Tuning a nanobody against a bacterial GIY-YIG nuclease family protein

We begin with a 117-residue nanobody whose three CDR loops rest on a patch, itself mostly loops, of a bacterial GIY-YIG nuclease family protein.

Target: MTIQVHWRYLKPSGDDGWRQIRCLYAYLAPRTREILYIGKAWGATVRERWRRTGKYAFWDDLEKERGIRAHYTLLGDIALPANERLTRELVADIESLLIQRVQPWGNIQCRSSRIPRPGMEVGCHGRWPLQRSQYIDRD

Starting nanobody: QVQLAESGGGLVQPGGSLRLSCSASGGIDILLVMGWYRQAPGKQRELVASIFVFDGDETNYADSVKGRFTISRDNVEKRVYLEMNNLKPEDTAVYYCNAEANFTEYWGQGTQVTVSS

This is the structural model for those sequences.
């Protein structure tokens, strides 16, 4: 299965993307564009997920450990092949693949997560900051 | 705290041009969006133009000013400009600089623009 994810920036306010409930999101360092965290929304909004991140002191820890005091937020809109539909499990599997391949600083707990879909391919486009844009679930 | 200071307002005839400038000073916040709002007497404050700061910058304009106004920023990143061309009487307002960080929003004190014969 070949899946496309189209990434764009979310403005801090006034952006409809914060209300999305079936997507991926990522936090980027503002100067380097390093991917600091990859997450998913399924049922909760991107804004609610962002607030939960703050509740667990993520932003304070980022500043203390990395000296980073700001972030961009990316929205990842998932496009599937014809006759495929998005499910909770599929979004979670896409997230897991990207976390495993990218190894973001903030996803320490998920770095060794099982990749549950042999042969799944994910293409990242738009404002995705890495030169590698194709990720394959193998091994 | 970040502090915003506007300049460049004034009186101009219809069809004329003005350039507003906004400088940010103080504070430790990294600004992600800078822009201009305006408020005419008896009206609510409305967005005029904004610039979302990243590698390519992304600009946004109110429909009423598209093609006449241009927002830009200094490459040093602490200043934003609004070039206003073909000014009309309905552009008369107090113009406010605005900036957004992740957790905080900042406002300037405003500069008056008056377009009148």
């Amino acid at each position: 299965m070949t899946i496309q994810v189209h990434w764009r920036y979310l403005k801090p306010s006034g952006d409809d993307g914060w209300r999305q409930i079936r997507c991926l999101y990522a936090y980027l360092a503002p100067r380097t564009r390093e991917i600091l965290y990859i997450g998913k929304a399924w049922g909760a909004t991107v804004r609610e997920r962002w607030r939960r991140t703050g509740k667990y002191a993520f932003w304070d820890d980022l500043e203390k450990e990395r000296g980073i005091r700001a972030h961009y937020t990316l929205l990842g809109d998932i496009a599937l092949p014809a006759n495929e539909r998005l499910t909770r499990e599929l979004v979670a599997d896409i997230e897991s693949l990207l976390i495993q391949r990218v190894q973001p600083w903030g996803n320490i707990q998920c770095r060794s997560s099982r990749i549950p879909r042999p042969g799944m391919e994910v293409g990242c486009h738009g404002r995705w900051p890495l030169q590698r844009s194709q990720y394959i679930d193998r091994d | 705290q970040v502090q915003l200071a506007e300049s460049g307002g004034g009186l101009v005839q219809p069809g004329g041009s003005l350039r507003l400038s906004c400088s940010a000073s103080g504070g430790i916040d990294i600004l992600l969006v800078m822009g201009w709002y305006r408020q005419a007497p008896g009206k609510q404050r409305e967005l005029v133009a904004s610039i979302f700061v990243f590698d390519g910058d992304e600009t946004n304009y109110a429909d009423s000013v598209k093609g006449r106004f241009t927002i830009s920023r200094d490459n040093v990143e602490k200043r934003v400009y609004l070039e206003m061309n073909n000014l009309k009487p309905e552009d008369t307002a107090v113009y406010y600089c605005n900036a957004e960080a992740n957790f905080t929003e900042y406002w300037g004190q405003g500069t008056q623009v008056t377009v009148s014969s």

Nothing here is measured: structures and effects on binding are all computed predictions. Residues are numbered sequentially along each chain, not by an antibody scheme.

In CDR1, Ile28 and Ile30 lie against target Arg69 and Ala70, while Leu32 and Val33 cover target Pro12. In CDR2, Phe52 and Phe54 meet target Tyr9 and Tyr72, and Asp55 and Glu58 form salt bridges with target Arg33 and Lys11, respectively. CDR3 hydrogen-bonds to target Ser13 and His71 and sets Phe103 against two target tryptophans. Each mutant is built from, and compared with, the best design so far, the incumbent.

Q: Would Ile30 to Ser with Glu58 to Val make the binder better?

A: Probably not; predicted binding is far worse. The swaps remove a hydrophobic side chain from target Ala70 and a counter-charge from target Lys11, and no reliable pose emerges. This mutant alone cannot tell us which loss matters.

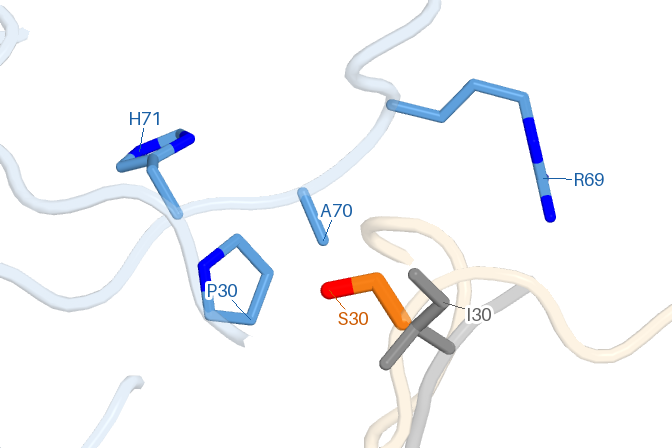
Ile30 to Ser, laid onto the earlier pose, with the old side chain gray, the new one orange, and target Pro30, Arg69, Ala70 and His71 blue. Throughout, dashed lines are the polar contacts of just the one model drawn; the text follows the consensus of the predictions, so the two can differ.

Q: What does Glu58 to Val alone do to complex formation?

A: Complex formation is predicted to be strongly disfavoured. Valine cannot keep the salt bridge to target Lys11 and finds no lasting partner, and the nanobody docks differently. In the starting design, that charge pair seems to help hold the pose.

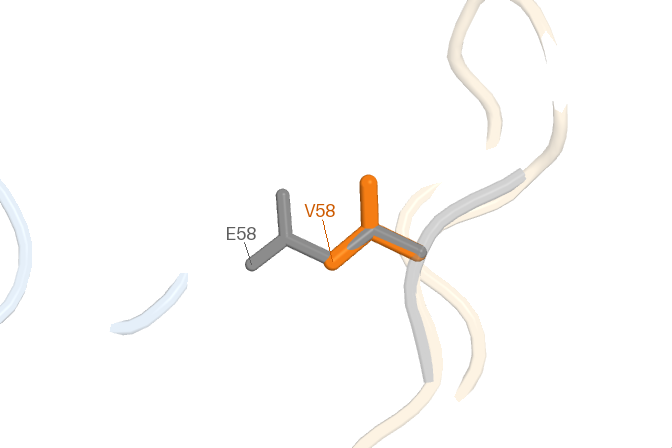
Glu58 to Val, with the old binder laid onto the new pose and no target residue near enough to draw.

Q: Would Phe103 to Val be worth keeping?

A: No, modelled binding declines steeply. Phe103 leans on target Trp50 and Trp59, and with valine the nanobody's placement becomes uncertain. A short branched side chain probably cannot reach across those broad rings.

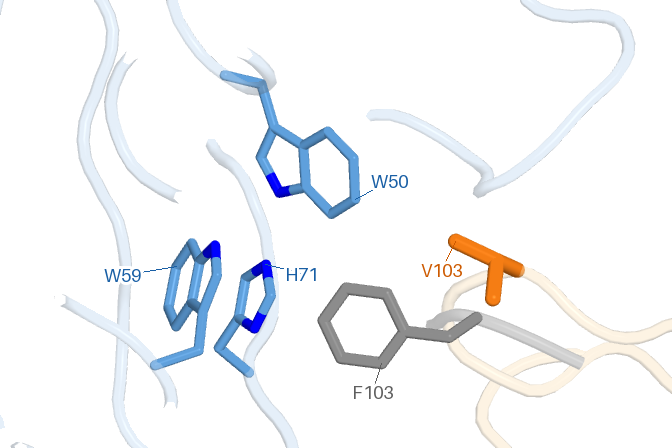
Phe103 to Val beside target Trp50, Trp59 and His71.

Q: Take Phe52 to Val with Phe54 to His: better binder, worse binder, or equivalent?

A: A much worse binder, by prediction. Both phenylalanines touch target Tyr9 and Tyr72, and Phe52 also covers target Leu10 and Lys11. Without them the nanobody shifts: Val52 only grazes target Ala70, His54 lands on target Trp50, and Asn102 loses its hydrogen bond to the backbone of target His71. One or both rings apparently keep the binder in register.

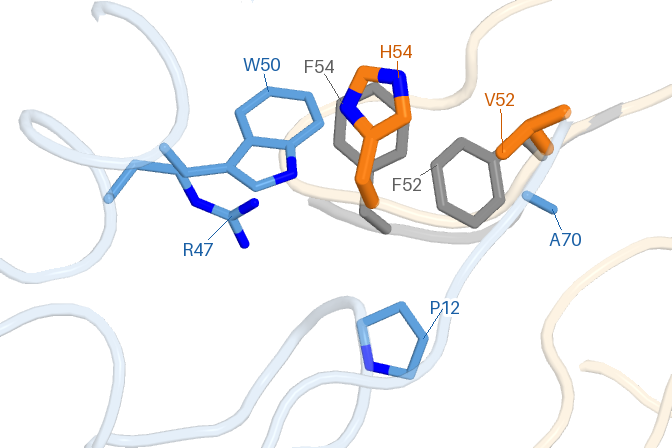
Phe52 to Val and Phe54 to His, with the old binder laid onto the new pose, near target Pro12, Arg47, Trp50 and Ala70.

Q: Does Ile30 to Ser alone make this binder stickier?

A: Yes, it is predicted to be far stickier, and it becomes the incumbent. Serine only brushes target Ala70, where isoleucine rested. Meanwhile binder Leu32 leaves target Pro12 for target Pro30, Ala70 and His71, Ile28 releases target Arg69, and Phe54 leaves target Tyr9. A small polar residue may let CDR1 settle more comfortably, so the benefit looks indirect.

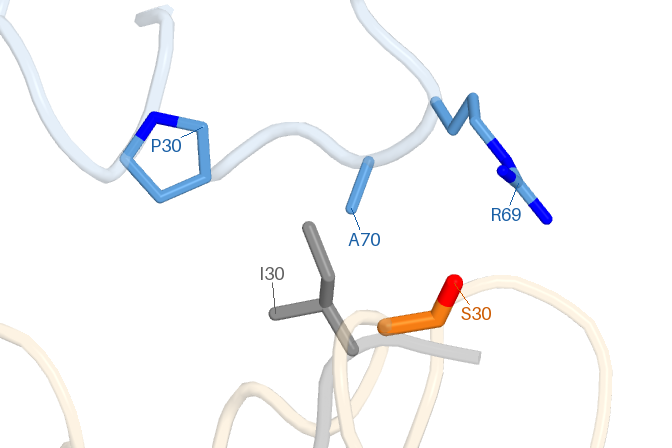
Ile30 to Ser near target Pro30, Arg69 and Ala70.

Q: Leu32 to Phe with Asp55 to Asn would impair recognition of the target. True?

A: True, recognition is expected to suffer badly. In the incumbent, Leu32 nestles among target Pro30, Ala70, His71 and Tyr72, and Asp55 hydrogen-bonds to target Tyr9. The mutant has no dependable placement. The ring may crowd that niche, or the lost charge may matter; we cannot separate them.

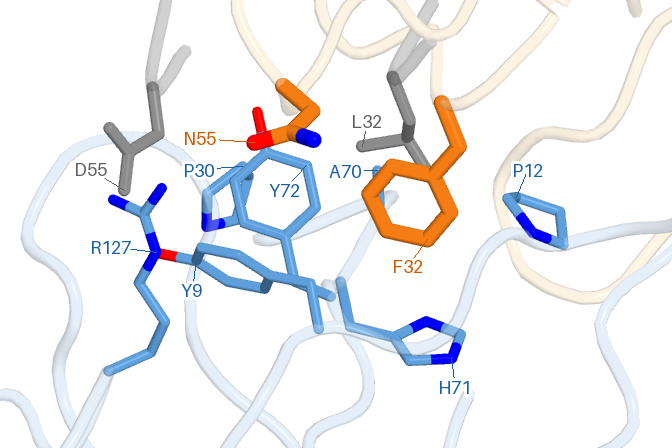
Leu32 to Phe and Asp55 to Asn among target Tyr9, Pro30, Ala70, His71, Tyr72 and Arg127.

Q: Would Asp29 to Pro with Val33 to Pro improve the binder?

A: Probably not; it looks far worse in the prediction. Asp29 hardly reaches target Arg31, while Val33 rests on target Lys11 and Pro12. Proline restricts the backbone and removes its amide hydrogen, so either swap could distort CDR1, which would explain why no clear pose appears.

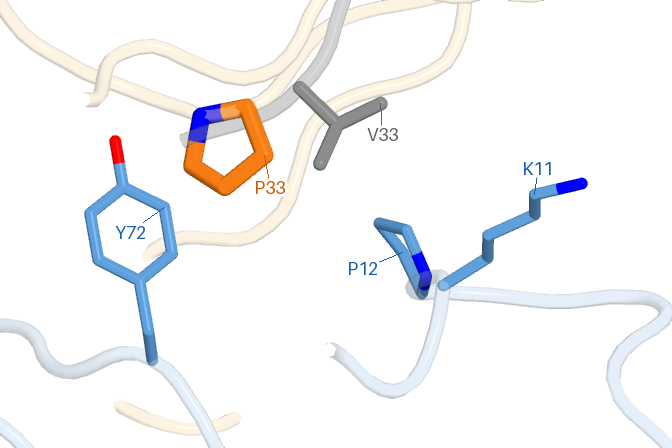
Val33 to Pro beside target Lys11, Pro12 and Tyr72.

Q: How does Phe54 to Trp affect complex formation?

A: It is predicted to leave it about the same, so Phe54 stays. Either ring lies against target Pro30, Arg31 and Tyr72, and the backbone hydrogen bond to that tyrosine persists. There seems to be room for a larger aromatic, but little reward.

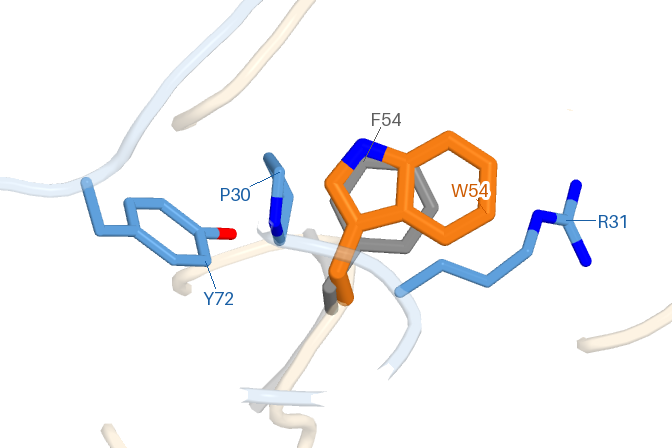
Phe54 to Trp against target Pro30, Arg31 and Tyr72.

Q: Would Ser30 to Val with Ala101 to Gly be worth adopting?

A: No, computed binding falls sharply, and the pose is left unresolved. Ser30 and Ala101 only skim target Ala70 and Pro12, respectively, so direct contacts explain little. Valine may restore isoleucine's awkward branching, or glycine may loosen CDR3.

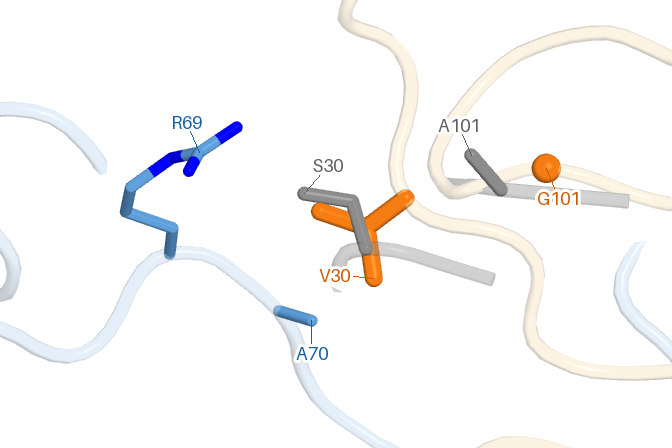
Ser30 to Val and Ala101 to Gly, shown with target Arg69 and Ala70.

Q: Evaluate Val33 to Phe: better, worse, or equivalent?

A: A far worse binder, as modelled. The ring keeps valine's contacts with target Lys11 and Pro12 and adds target Tyr72. But binder Tyr37 loses its hydrogen bond to target Lys11, binder Leu47 comes off that lysine, and Phe52 leaves target Leu10. The extra bulk seems to pry its neighbours away.

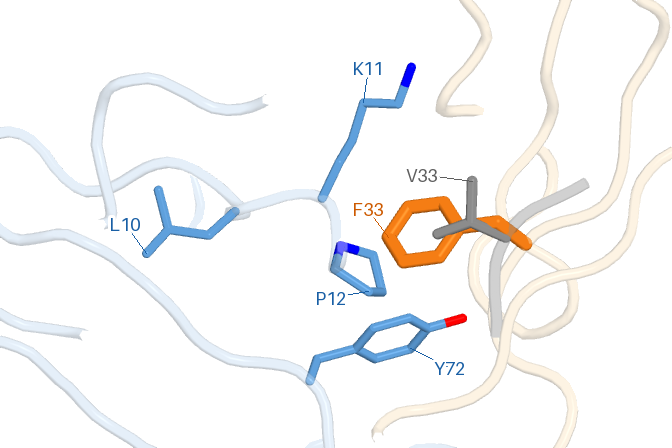
Val33 to Phe among target Leu10, Lys11, Pro12 and Tyr72.

Q: Does Asn102 to Phe make the nanobody stickier?

A: No, it is predicted to be much less sticky. Asn102 hydrogen-bonds to both the backbone and the side chain of target His71. A phenyl ring can do neither and needs more space, plausibly why this mutant finds no convincing seat.

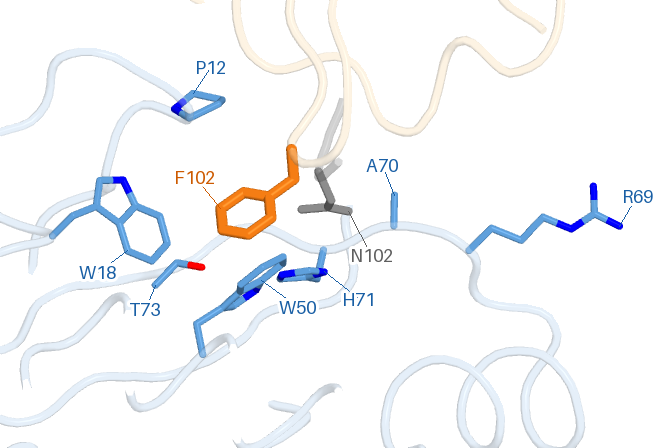
Asn102 to Phe near target Trp50, Arg69, Ala70 and His71.

Q: Phe52 to Ile would impair recognition. True?

A: True, predicted recognition is severely impaired, and the docking becomes doubtful. Phe52 spans target Tyr9, Leu10, Lys11 and Tyr72. Isoleucine is also hydrophobic, so the ring's reach and flat face are probably what count.

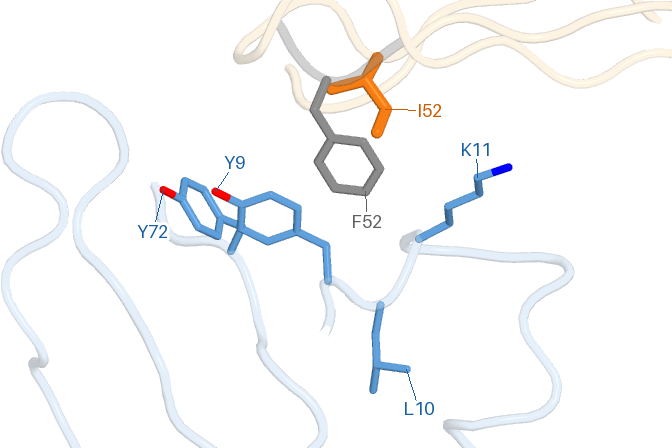
Phe52 to Ile among target Tyr9, Leu10, Lys11 and Tyr72.

Q: Would Val53 to Leu with Asp55 to Glu make the binder better?

A: Probably not; modelled binding looks unchanged, and neither swap is kept. Position 53 bonds to target Tyr72 through its backbone, which leucine preserves. Glu55 retains aspartate's contacts with target Tyr9 and adds a salt bridge to target Arg33. The cost of ordering a longer side chain may offset that addition.

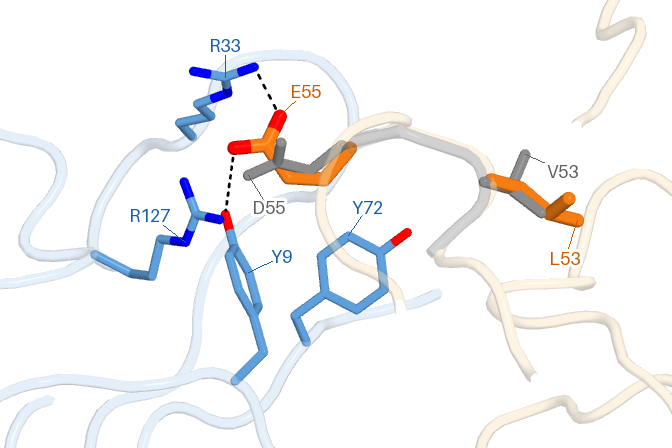
Val53 to Leu and Asp55 to Glu near target Tyr9, Arg33, Tyr72 and Arg127.

Q: What happens to complex formation with Asp29 to Glu plus Phe52 to Ile?

A: It is predicted to be heavily disfavoured, with no trustworthy pose. Asp29 has only a glancing contact with target Arg31, whereas removing the ring from target Tyr9 and Tyr72 is damaging by itself, as we have seen. Glu29 offers no rescue, and its own effect is unknown.

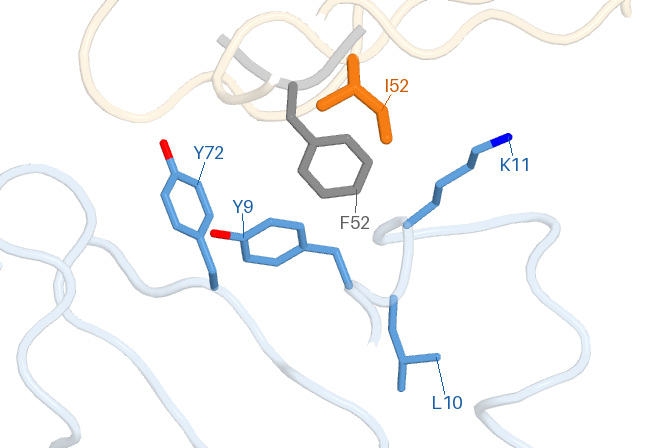
Phe52 to Ile beside target Tyr9, Leu10, Lys11 and Tyr72.

Q: Would Glu58 to Val with Ala101 to Ser be worth keeping?

A: Yes, predicted binding improves, and both join Ser30 in the incumbent. Before this swap, Glu58 touches target Tyr9 and pairs with target Arg127, no longer with target Lys11. Valine lies against both of these newer partners, and Asp55 takes over the salt bridge to the arginine. Ser101, like alanine, scarcely meets target Pro12, and Phe103 slips off target Trp59. The changed surroundings may explain why valine is acceptable now, though neither swap can claim the gain alone.

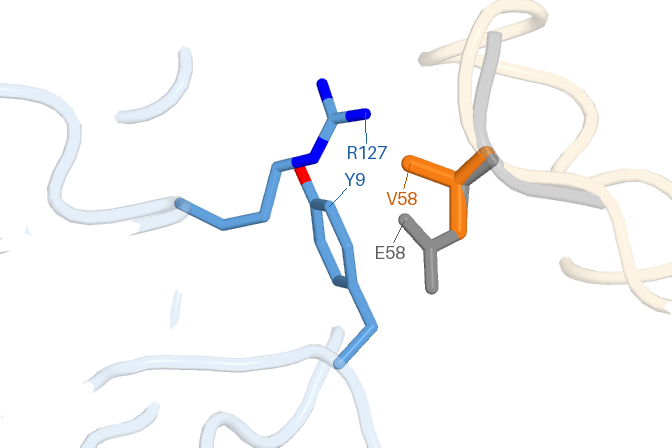
Glu58 to Val beside target Tyr9 and Arg127.

Q: Consider Leu32 to Ile with Phe52 to Gly: better, worse, or equivalent?

A: Far worse, by prediction. Ile32 abandons leucine's niche around target Ala70 and His71, along with the backbone bond to target Tyr72, for target Pro12. Gly52 keeps just a trace of contact with that tyrosine, and Val53 loses its backbone bond to it. New backbone bonds from binder Asp55 and Asp57 apparently cannot compensate.

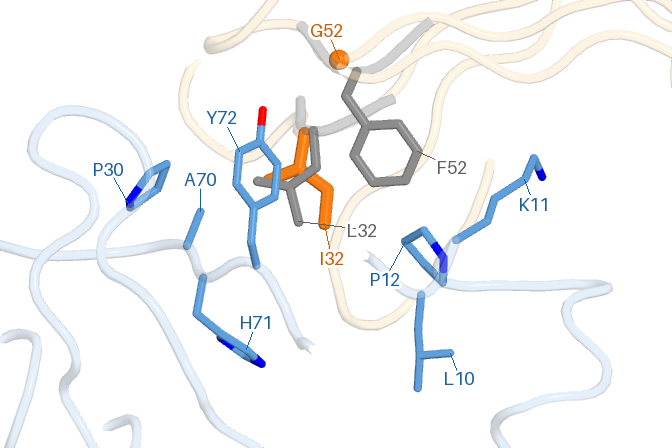
Leu32 to Ile and Phe52 to Gly among target Lys11, Pro12, Pro30, Ala70, His71 and Tyr72.

Q: Does Gly56 to Ser with Asn102 to Ser make the binder stickier?

A: No, it is expected to be about equally sticky, so the incumbent stands. Position 56 has no persistent partner either way, and Ser102 reproduces asparagine's hydrogen bonds to target His71. Phe103 picks up target Trp59 and His71 while Leu32 leaves that histidine. A small polar side chain seems sufficient at 102.

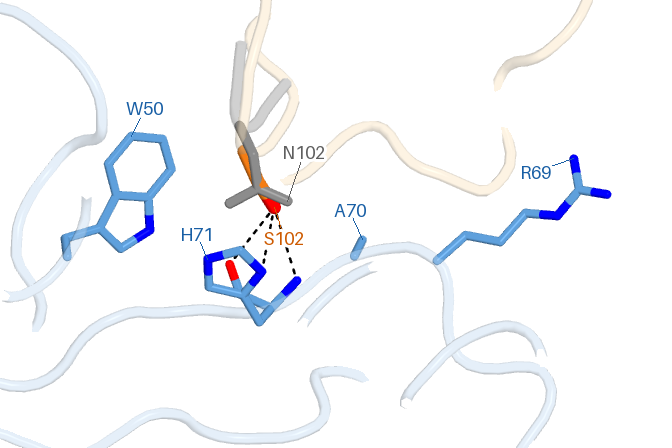
Asn102 to Ser near target Trp50, Arg69, Ala70 and His71.

Q: In the present incumbent, Phe54 to Trp would impair recognition. True?

A: Not true; predicted recognition stays steady, and the swap is not carried forward. Tryptophan again matches phenylalanine's contacts with target Pro30, Arg31 and Tyr72. A salt bridge appears between binder Asp29 and target Arg31, without evident benefit.

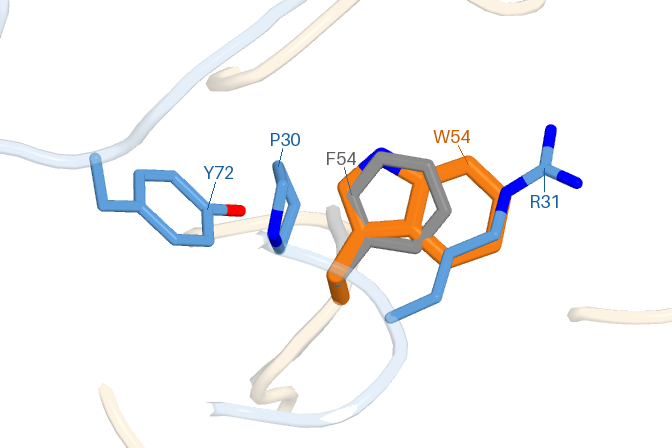
Phe54 to Trp beside target Pro30, Arg31 and Tyr72.

The best design overall carries Ile30 to Ser, Glu58 to Val and Ala101 to Ser. It is predicted to bind far better than the start, with a confidently modelled interface.

Final nanobody: QVQLAESGGGLVQPGGSLRLSCSASGGIDSLLVMGWYRQAPGKQRELVASIFVFDGDVTNYADSVKGRFTISRDNVEKRVYLEMNNLKPEDTAVYYCNAESNFTEYWGQGTQVTVSS

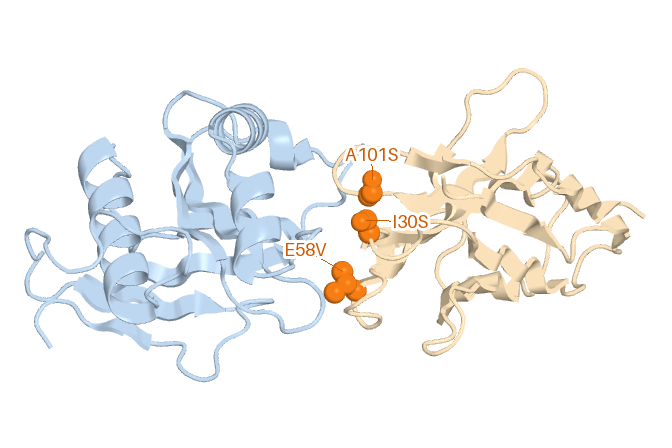
The whole final complex, with the target pale blue, the binder pale orange, and the side chains of Ser30, Val58 and Ser101 as orange spheres.

So what does this target want? The predictions favour a close fit around target Tyr72, which receives backbone hydrogen bonds from binder positions 32, 53 and 54. Around it they favour phenylalanine at 52, leucine at 32, a compact valine at 33, and either phenylalanine or tryptophan at 54. In CDR3 they favour a small hydrogen-bonding residue at 102 for target His71 and an aromatic at 103 for target Trp50. Binder Tyr37, Glu100 and Glu105 supply polar contacts around target Lys11 and Ser13, though none is varied here.

At the edges, the predictions favour serine over isoleucine at 30 and retain an acid at 55, near target Arg33 and Arg127. Valine at 58 is accepted alongside Ser30 and Ser101, but not in the starting design. They argue against trading the rings at 52 or 103 for smaller aliphatic side chains, against bulky rings at 33 or 102, and against the pair of prolines in CDR1.